Mutations in a minibinder against a Prevotella YopX family protein

The target, a YopX family protein from Prevotella sp. E13-27, possibly a single domain of it: MRKYKFRGQDVNGWHYGDLQHRKTVLLHRVGITIDNRGTTVFYTCNPDSIGIGTGIMDINARKASDTINEIFEGDILRMPDREFFHSEIIGLVVYFNGSFVIASDPDNIETCSKWNLYDAVHGEKAYVIGNIMENPELLRGYKQEQSKT

The starting design, a helical minibinder of 67 residues: DEKEKEIAEVFKEVKEEHPIQQQIREAYSILKIFGIDDKKGIELVEKYFPDQPEVSKEFVKYVKKMQ

This is the structural model for those sequences.
């Protein structure tokens, strides 16, 4: 059975594991559970940080590291500039209409430009440059630059 | 009041699931996620971790470190 991986962020960083919701009358917590030597530990996370692993690896990563990491919902990828396009494309990894895509403007998901994530990574050399929690300016900067032209 | 009681149940959960150093980090994270200011957070930790005065002391240190 294939096991799904989630991530979530708190003030102490990222946690990777199973998604769990814990609800009371007034408090709804979403977070990540990790098995620690027979004990399950729950990390309450920012709900906006929760993302599922895509199963697609960041094989084009431009970091000085031999570790190839899984791409998650909420990651921000760059599709390198090509002669044909004359500009770089930056977008957010989201799940849309049955697949993971790189979305140029997630606030307008139905109409924005979108690229299949697998094809972008394997065919267009797309790579992770950040994520929406830590680097939200990467999307706004791209939109701001476009609106200036 | 009712929110305070629910936070107490969450802290009991944290106490049972986490090692002491992680209890401090998790308590702080929960308070920040629910928008409870540092002063009120210290009061709650002191009130709901009375059996573990080291947790309260380390929590105060942790709050100052994170500022």
């Amino acid at each position: 059975m294939r096991k799904y991986k989630f991530r979530g962020q708190d003030v102490n960083g990222w946690h990777y594991g199973d998604l769990q919701h814990r609800k009371t009358v007034l408090l709804h917590r979403v977070g990540i559970t990790i098995d620690n030597r027979g004990t399950t530990v729950f990390y309450t996370c920012n709900p906006d940080s929760i993302g599922i692993g895509t199963g697609i690896m960041d094989i084009n990563a431009r970091k000085a590291s031999d570790t190839i990491n899984e791409i998650f919902e909420g990651d921000i990828l760059r599709m390198p500039d090509r002669e044909f396009f004359h500009s770089e494309i930056i977008g957010l990894v989201v799940y849309f209409n049955g697949s993971f895509v790189i979305a140029s403007d997630p606030d307008n998901i139905e109409t924005c430009s979108k690229w299949n994530l697998y094809d972008a990574v394997h065919g267009e050399k797309a790579y992770v440059i950040g994520n929406i929690m830590e680097n939200p300016e990467l999307l706004r900067g791209y939109k701001q630059e476009q609106s200036k032209t | 009041d009712e929110k305070e009681k629910e936070i107490a149940e969450v802290f009991k959960e944290v106490k049972e699931e986490h090692p002491i150093q992680q209890q401090i980090r998790e308590a702080y994270s929960i308070l920040k996620i629910f928008g409870i200011d540092d002063k009120k957070g210290i009061e709650l930790v002191e009130k709901y971790f009375p059996d573990q005065p080291e947790v309260s002391k380390e929590f105060v240190k942790y709050v100052k470190k994170m500022q």

The site combined target strands, carrying Asp10, Arg22, Arg29 and Val41 to Thr44, with loops that included Val11, Asn12, Thr24 to Leu27, Cys45 and Asn46. The binder's first helix faced the Thr24 to Leu27 loop and the arginines, while its second helix lay mainly along Asp10 to Asn12 and Tyr43 to Cys45.

All structures and outcomes here were computed, and none has been confirmed by experiment. Each mutant was made from, and compared with, the baseline: the best design up to that point.

Mutant 1. E26Y replaced a glutamate in the binder's second helix that hydrogen-bonded to target Thr44, rested against Tyr43 and lay near the similarly charged Asp10. The mutant underperformed the starting design in silico by a wide margin. It could not be placed reliably on the target. Any relief of charge repulsion may have been outweighed by a poor fit of the bulky ring in this partly polar spot.

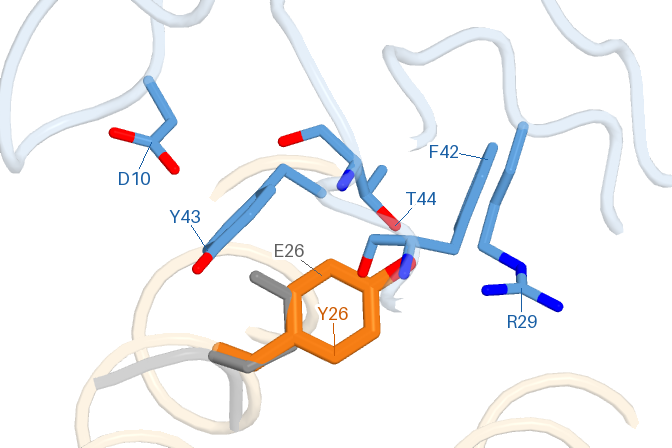
E26Y laid onto the baseline pose near target Asp10, Tyr43 and Thr44, with the old side chain gray, the new one orange and target residues blue. Here and below, any dashes link polar atoms that lie close in one sampled model; the text goes by what most predictions agree on, which may be fewer bonds.

Mutant 2. I33V shortened a second-helix side chain that touched target Thr44 and Cys45. The mutation was predicted to diminish binding. No dependable pose emerged, so the contacts could not explain why removing a single carbon mattered.

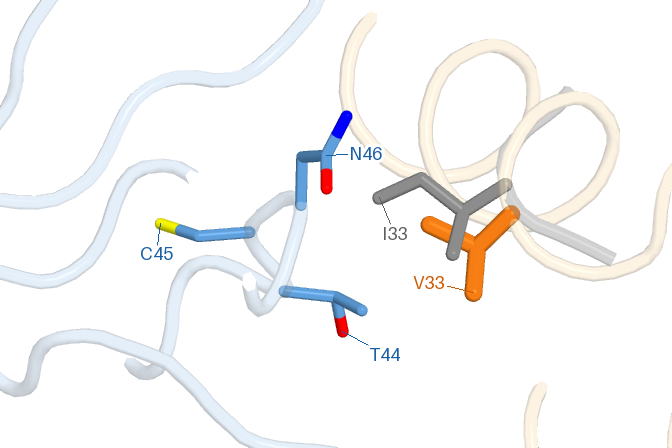
I33V beside target Thr44, Cys45 and Asn46.

Mutant 3. K3F changed a lysine near the start of the first helix, where it leaned on target Leu27. This mutant was predicted to bind much more tightly and became the baseline. Phe3 met the same leucine, while binder Glu6 lost its packing with Thr24 but kept the hydrogen bond. An aromatic ring probably suited this hydrophobic loop better than a flexible, charged chain.

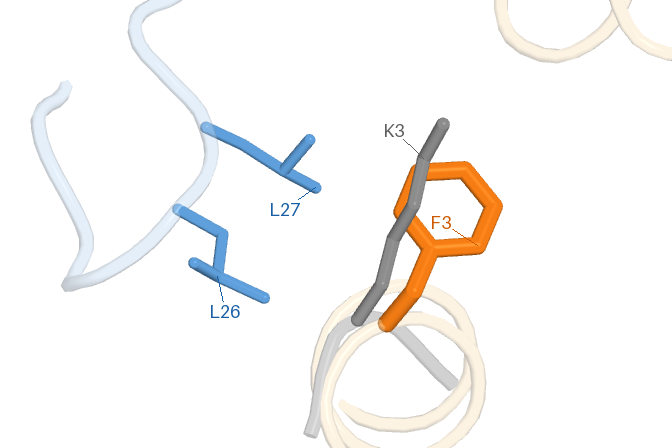
K3F beside target Leu26 and Leu27.

Mutant 4. F3M exchanged that ring, which lay against target Leu27, for methionine. The mutant underperformed in silico, and Phe3 stayed. Met3 reached Leu26 as well as Leu27, and binder Ile30 gained contact with Thr44, so broader contact did not mean a better result. The rigidity of the ring may have mattered alongside its hydrophobicity.

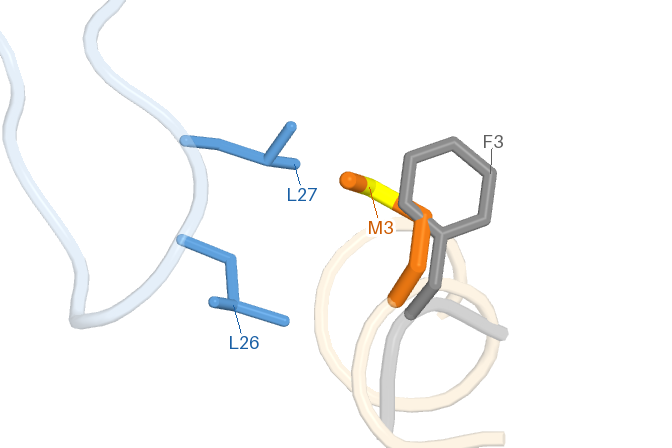
F3M beside target Leu26 and Leu27.

Mutant 5. E6Q altered a first-helix glutamate that nestled into the target loop, hydrogen-bonding to Thr24 and to the backbone of Val25, Leu26 and Leu27. It was expected to reduce affinity sharply. The model found no convincing placement. A carboxylate can accept hydrogen bonds from backbone NH groups through both oxygens, and the similarly sized amide presumably failed because it trades one of them for a donor.

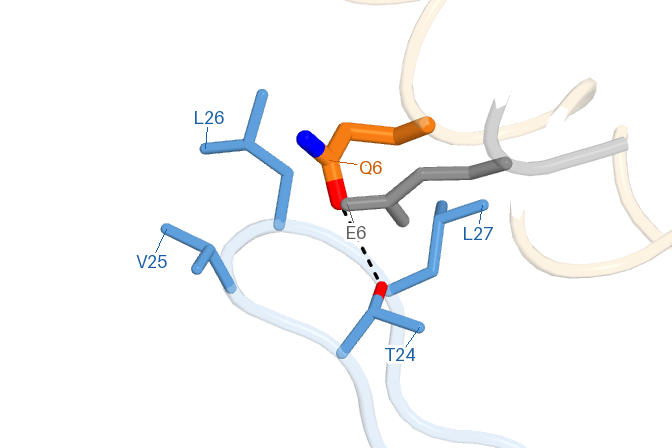
E6Q at the target loop of Thr24, Val25, Leu26 and Leu27.

Mutant 6. E13W and Y62N came together. Glu13, in the first helix, formed salt bridges with target Arg22 and Arg29, and Tyr62, in the fourth, hydrogen-bonded to Asn12. The double mutant was predicted to bind more weakly. Trp13 lay against Arg22 without the salt bridges, Asn62 made no lasting contact, and the second helix lost interactions with Asp10, Val11 and Asn12. Either mutation could have been responsible.

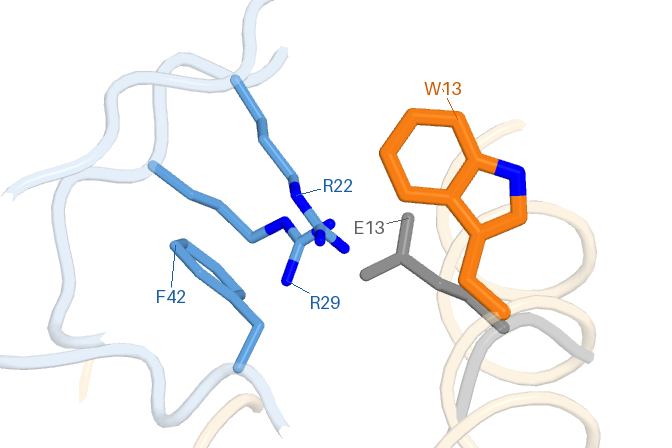
E13W near target Arg22, Arg29 and Phe42.

Mutant 7. V10E put an acid in place of the first-helix valine that sat against target Arg29. A large drop in binding was predicted. The complex had no trustworthy pose. Although a glutamate beside an arginine looks attractive, the valine probably supplied a close nonpolar fit that a longer, charged side chain could not reproduce.

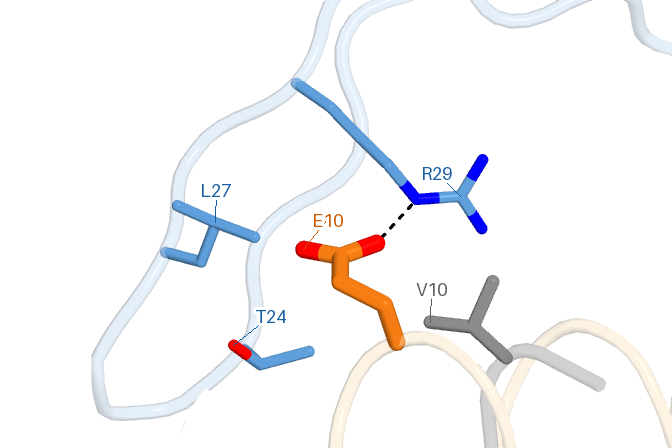
V10E near target Thr24, Leu27 and Arg29.

Mutant 8. R25K and I33T both fell in the second helix. Arg25 touched target Asn12 and shared a backbone hydrogen bond with it, while Ile33 in this baseline contacted Asp10, Thr44 and Cys45. The mutant performed about the same in silico, and the baseline stood. Lys25 kept only the hydrogen bond and Thr33 only the Thr44 contact. Elsewhere, binder Ser29 lost its bond to Asp10, but Ile7 reached target Leu27 and Met66 reached Val11, perhaps compensating. Given the earlier valine result, size alone did not explain position 33.

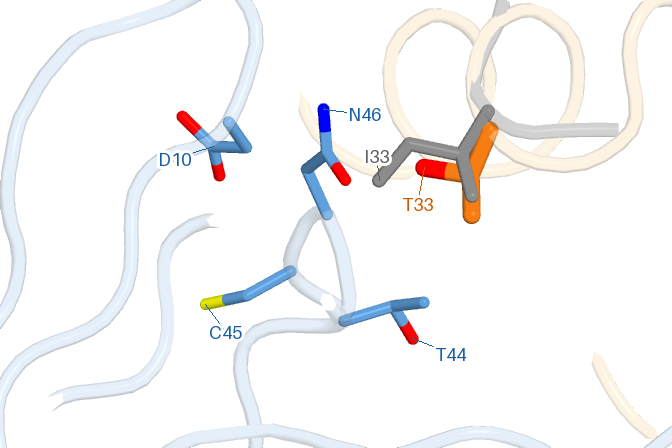
I33T among target Asp10, Thr44, Cys45 and Asn46.

Mutant 9. E17N replaced the glutamate at the end of the first helix, a salt-bridge partner of target Arg22. The mutation was expected to reduce affinity greatly. Asn17 only grazed Arg22 and Val41, and binder Arg25 and Ser29 lost their hydrogen bonds to Asn12 and Asp10. The shorter, neutral side chain apparently lacked the reach and charge to hold the arginine.

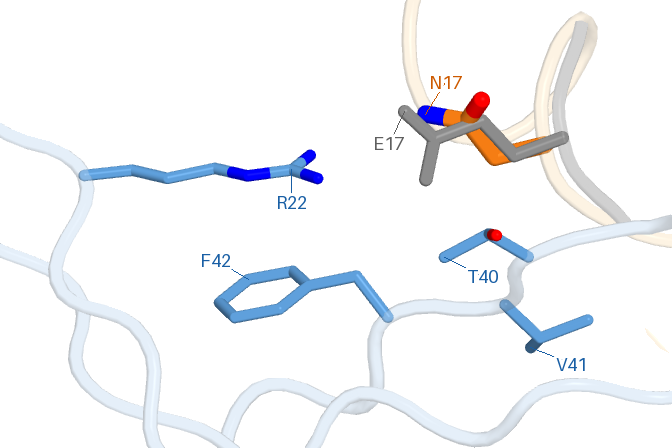
E17N near target Arg22, Val41 and Phe42.

Mutant 10. F34A removed a ring at the end of the second helix that lay against target Leu27 and Arg29. The mutant was predicted to bind more weakly. Ala34 hardly reached Leu27, and binder Glu6 also lost its packing there, although Glu6 and Glu26 gained contacts with Thr24 and Thr44, respectively. A methyl group was probably too small to cover this patch.

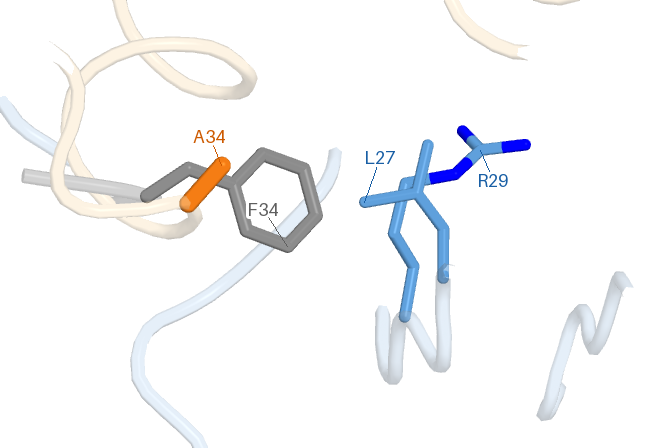
F34A beside target Leu27 and Arg29.

Mutant 11. E26Y returned, this time with K32E. Glu26 lay by target Asp10 and Tyr43 and bonded to the Thr44 backbone, while Lys32, further along the second helix, rested on Val11. The pair heavily underperformed in silico. Tyr26 contacted Asp10 and Tyr43 without the backbone bond, and Glu32 scarcely met Val11. The result agreed with that of E26Y alone, but left the effect of K32E unknown.

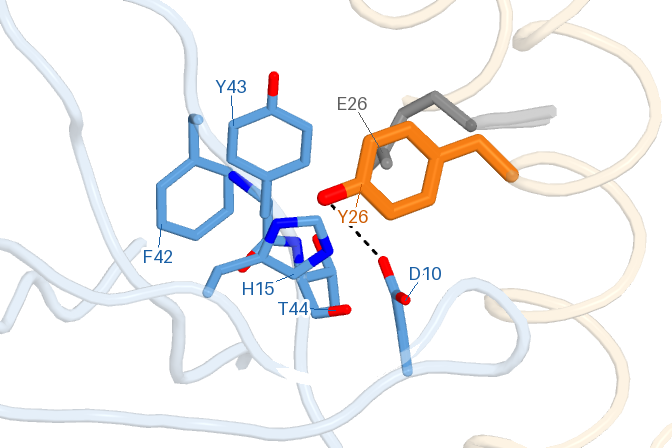
E26Y near target Asp10, Tyr43 and Thr44.

Mutant 12. E13S changed, on its own, the glutamate that bridged target Arg22 and Arg29. It was predicted to diminish binding. Ser13 made only marginal contact with either arginine, and the binder's hydrogen bonds to Asp10 and Asn12 disappeared. Both the small serine and the large tryptophan had given up the salt bridges, suggesting that charge mattered here.

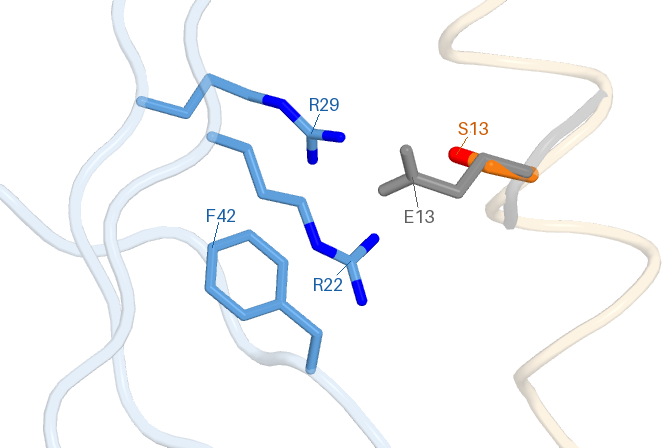
E13S near target Arg22, Arg29 and Phe42.

Mutant 13. D1S was paired with H18F. Asp1, at the binder's N terminus, had no persistent target contact. His18, in the loop after the first helix, touched target Val41 and Tyr43 and hydrogen-bonded to the Phe42 backbone. Together the mutations were expected to enhance affinity, and both entered the baseline. Phe18 gave up the hydrogen bond but lay across Val41, Phe42 and Tyr43, and binder Glu17 gained contact with Val41. Ser1 stayed clear of the target, making hydrophobic packing by Phe18 the likelier cause, although neither mutation was tried alone.

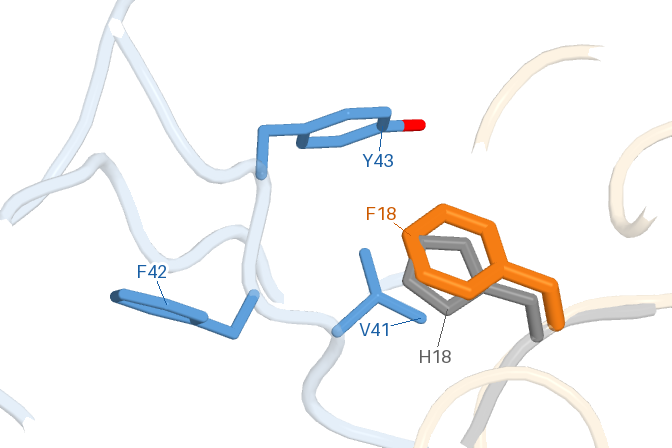
H18F beside target Val41, Phe42 and Tyr43.

Mutant 14. V10A trimmed the binder valine that rested against target Arg29. This mutant was predicted to bind far more weakly. Its position on the target was left uncertain. With both a smaller residue and a charged one faring badly, the position seemed to depend on valine's compact nonpolar bulk.

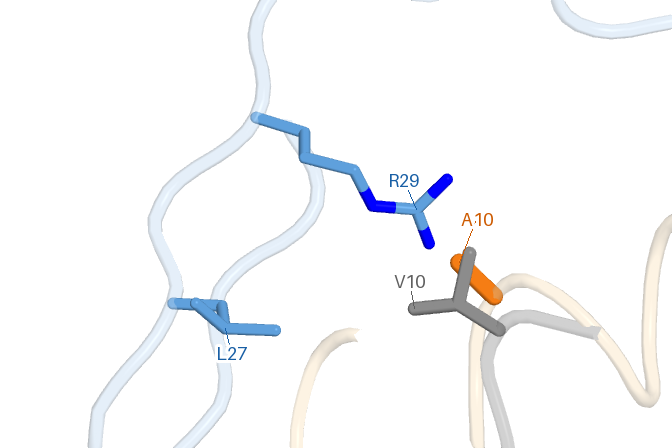
V10A laid onto the baseline pose near target Leu27 and Arg29.

Mutant 15. E26I made a hydrophobic residue of the glutamate that lay near target Asp10 and bonded to the Thr44 backbone. In silico, it underperformed severely. No reliable complex was obtained. Like tyrosine, isoleucine removed the apparent charge conflict to no benefit, which suggested that this spot suited a flexible, polar side chain.

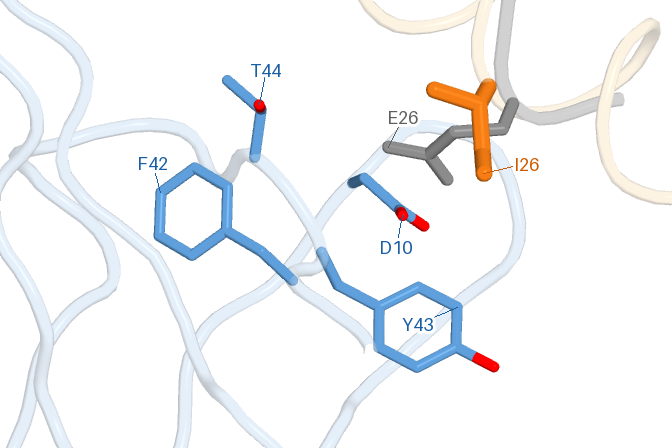
E26I laid onto the baseline pose near target Asp10, Tyr43 and Thr44.

Mutant 16. E17A cut back a glutamate that now paired with target Arg22, touched Val41 and hydrogen-bonded to the Phe42 backbone. The mutation was predicted to diminish binding greatly. Only a faint contact with Val41 remained at Ala17. As with asparagine, losing the long acidic side chain was the probable cause.

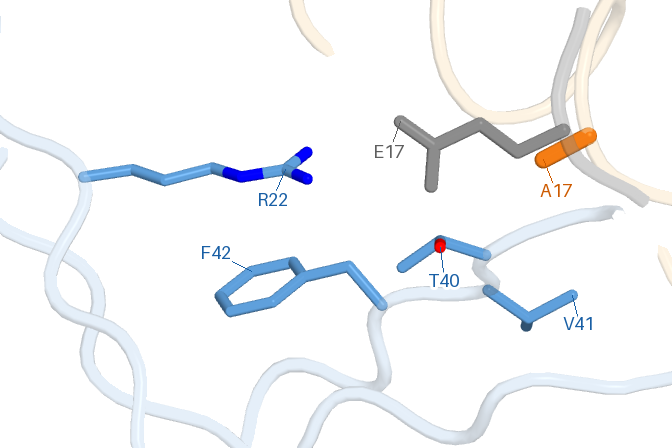
E17A near target Arg22, Val41 and Phe42.

Mutant 17. F34L substituted leucine for the ring lying against target Leu27 and Arg29. The mutant outperformed the baseline in silico and was kept. Leu34 preserved both contacts, while binder Glu26 lost its bond to the Thr44 backbone. The contacts did not explain the gain, but leucine may have fitted more easily than phenylalanine while supplying the bulk that alanine lacked.

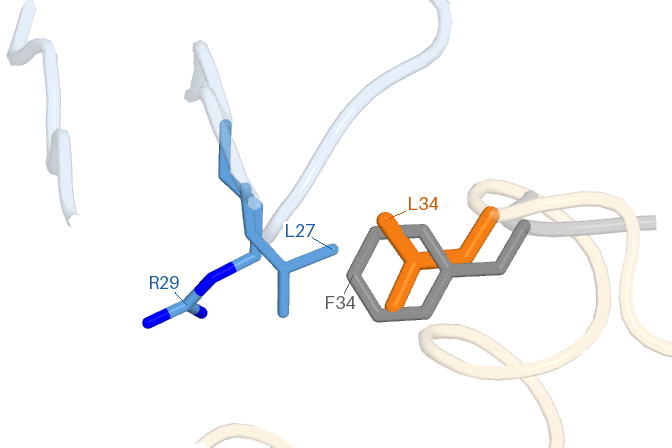
F34L beside target Leu27 and Arg29.

The best design overall carried D1S, K3F, H18F and F34L. Its interface was modelled with confidence, and it was predicted to bind much more tightly than the starting design.

Its sequence: SEFEKEIAEVFKEVKEEFPIQQQIREAYSILKILGIDDKKGIELVEKYFPDQPEVSKEFVKYVKKMQ

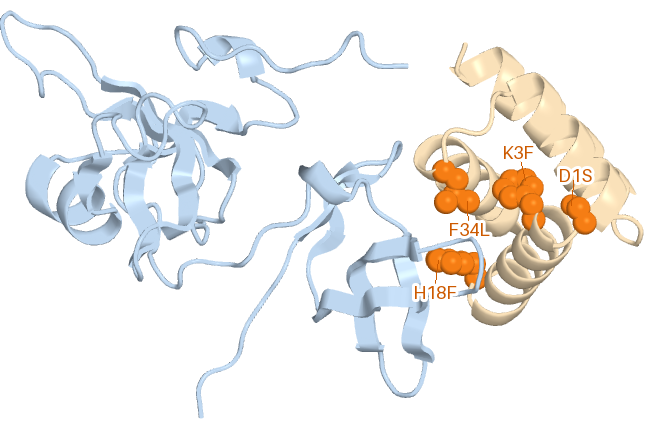
The final complex, with the target pale blue, the binder pale orange and the side chains that differ from the start shown as orange spheres.

Against this target, the predictions favored an acidic first helix supported by hydrophobic packing. Binder Glu6 supplied a carboxylate to the target's Thr24 to Leu27 loop, Glu13 paired with Arg22 and Arg29, and Glu17 engaged Arg22 and the Phe42 backbone. Every neutral replacement tried at these positions was unfavorable, even glutamine at position 6.

The nonpolar positions each had their own preferred shape: valine at 10 against target Arg29, leucine at 34 against Leu27 and Arg29, and probably phenylalanine at 18 over Val41 and Tyr43. Phenylalanine was also favored at 3, near Leu27, although it was no longer among the contacts in the final model. Isoleucine at 33, by Thr44 and Cys45, remained a reasonable choice on mixed evidence.

The predictions argued against alanine at 10 or 34, an acid at 10, and tyrosine or isoleucine at 26. Glutamate remained the favored residue at 26 despite neighboring target Asp10, and although its hydrogen bonds to Thr44 were absent from the final model, so an apparent charge conflict was not sufficient reason to replace it.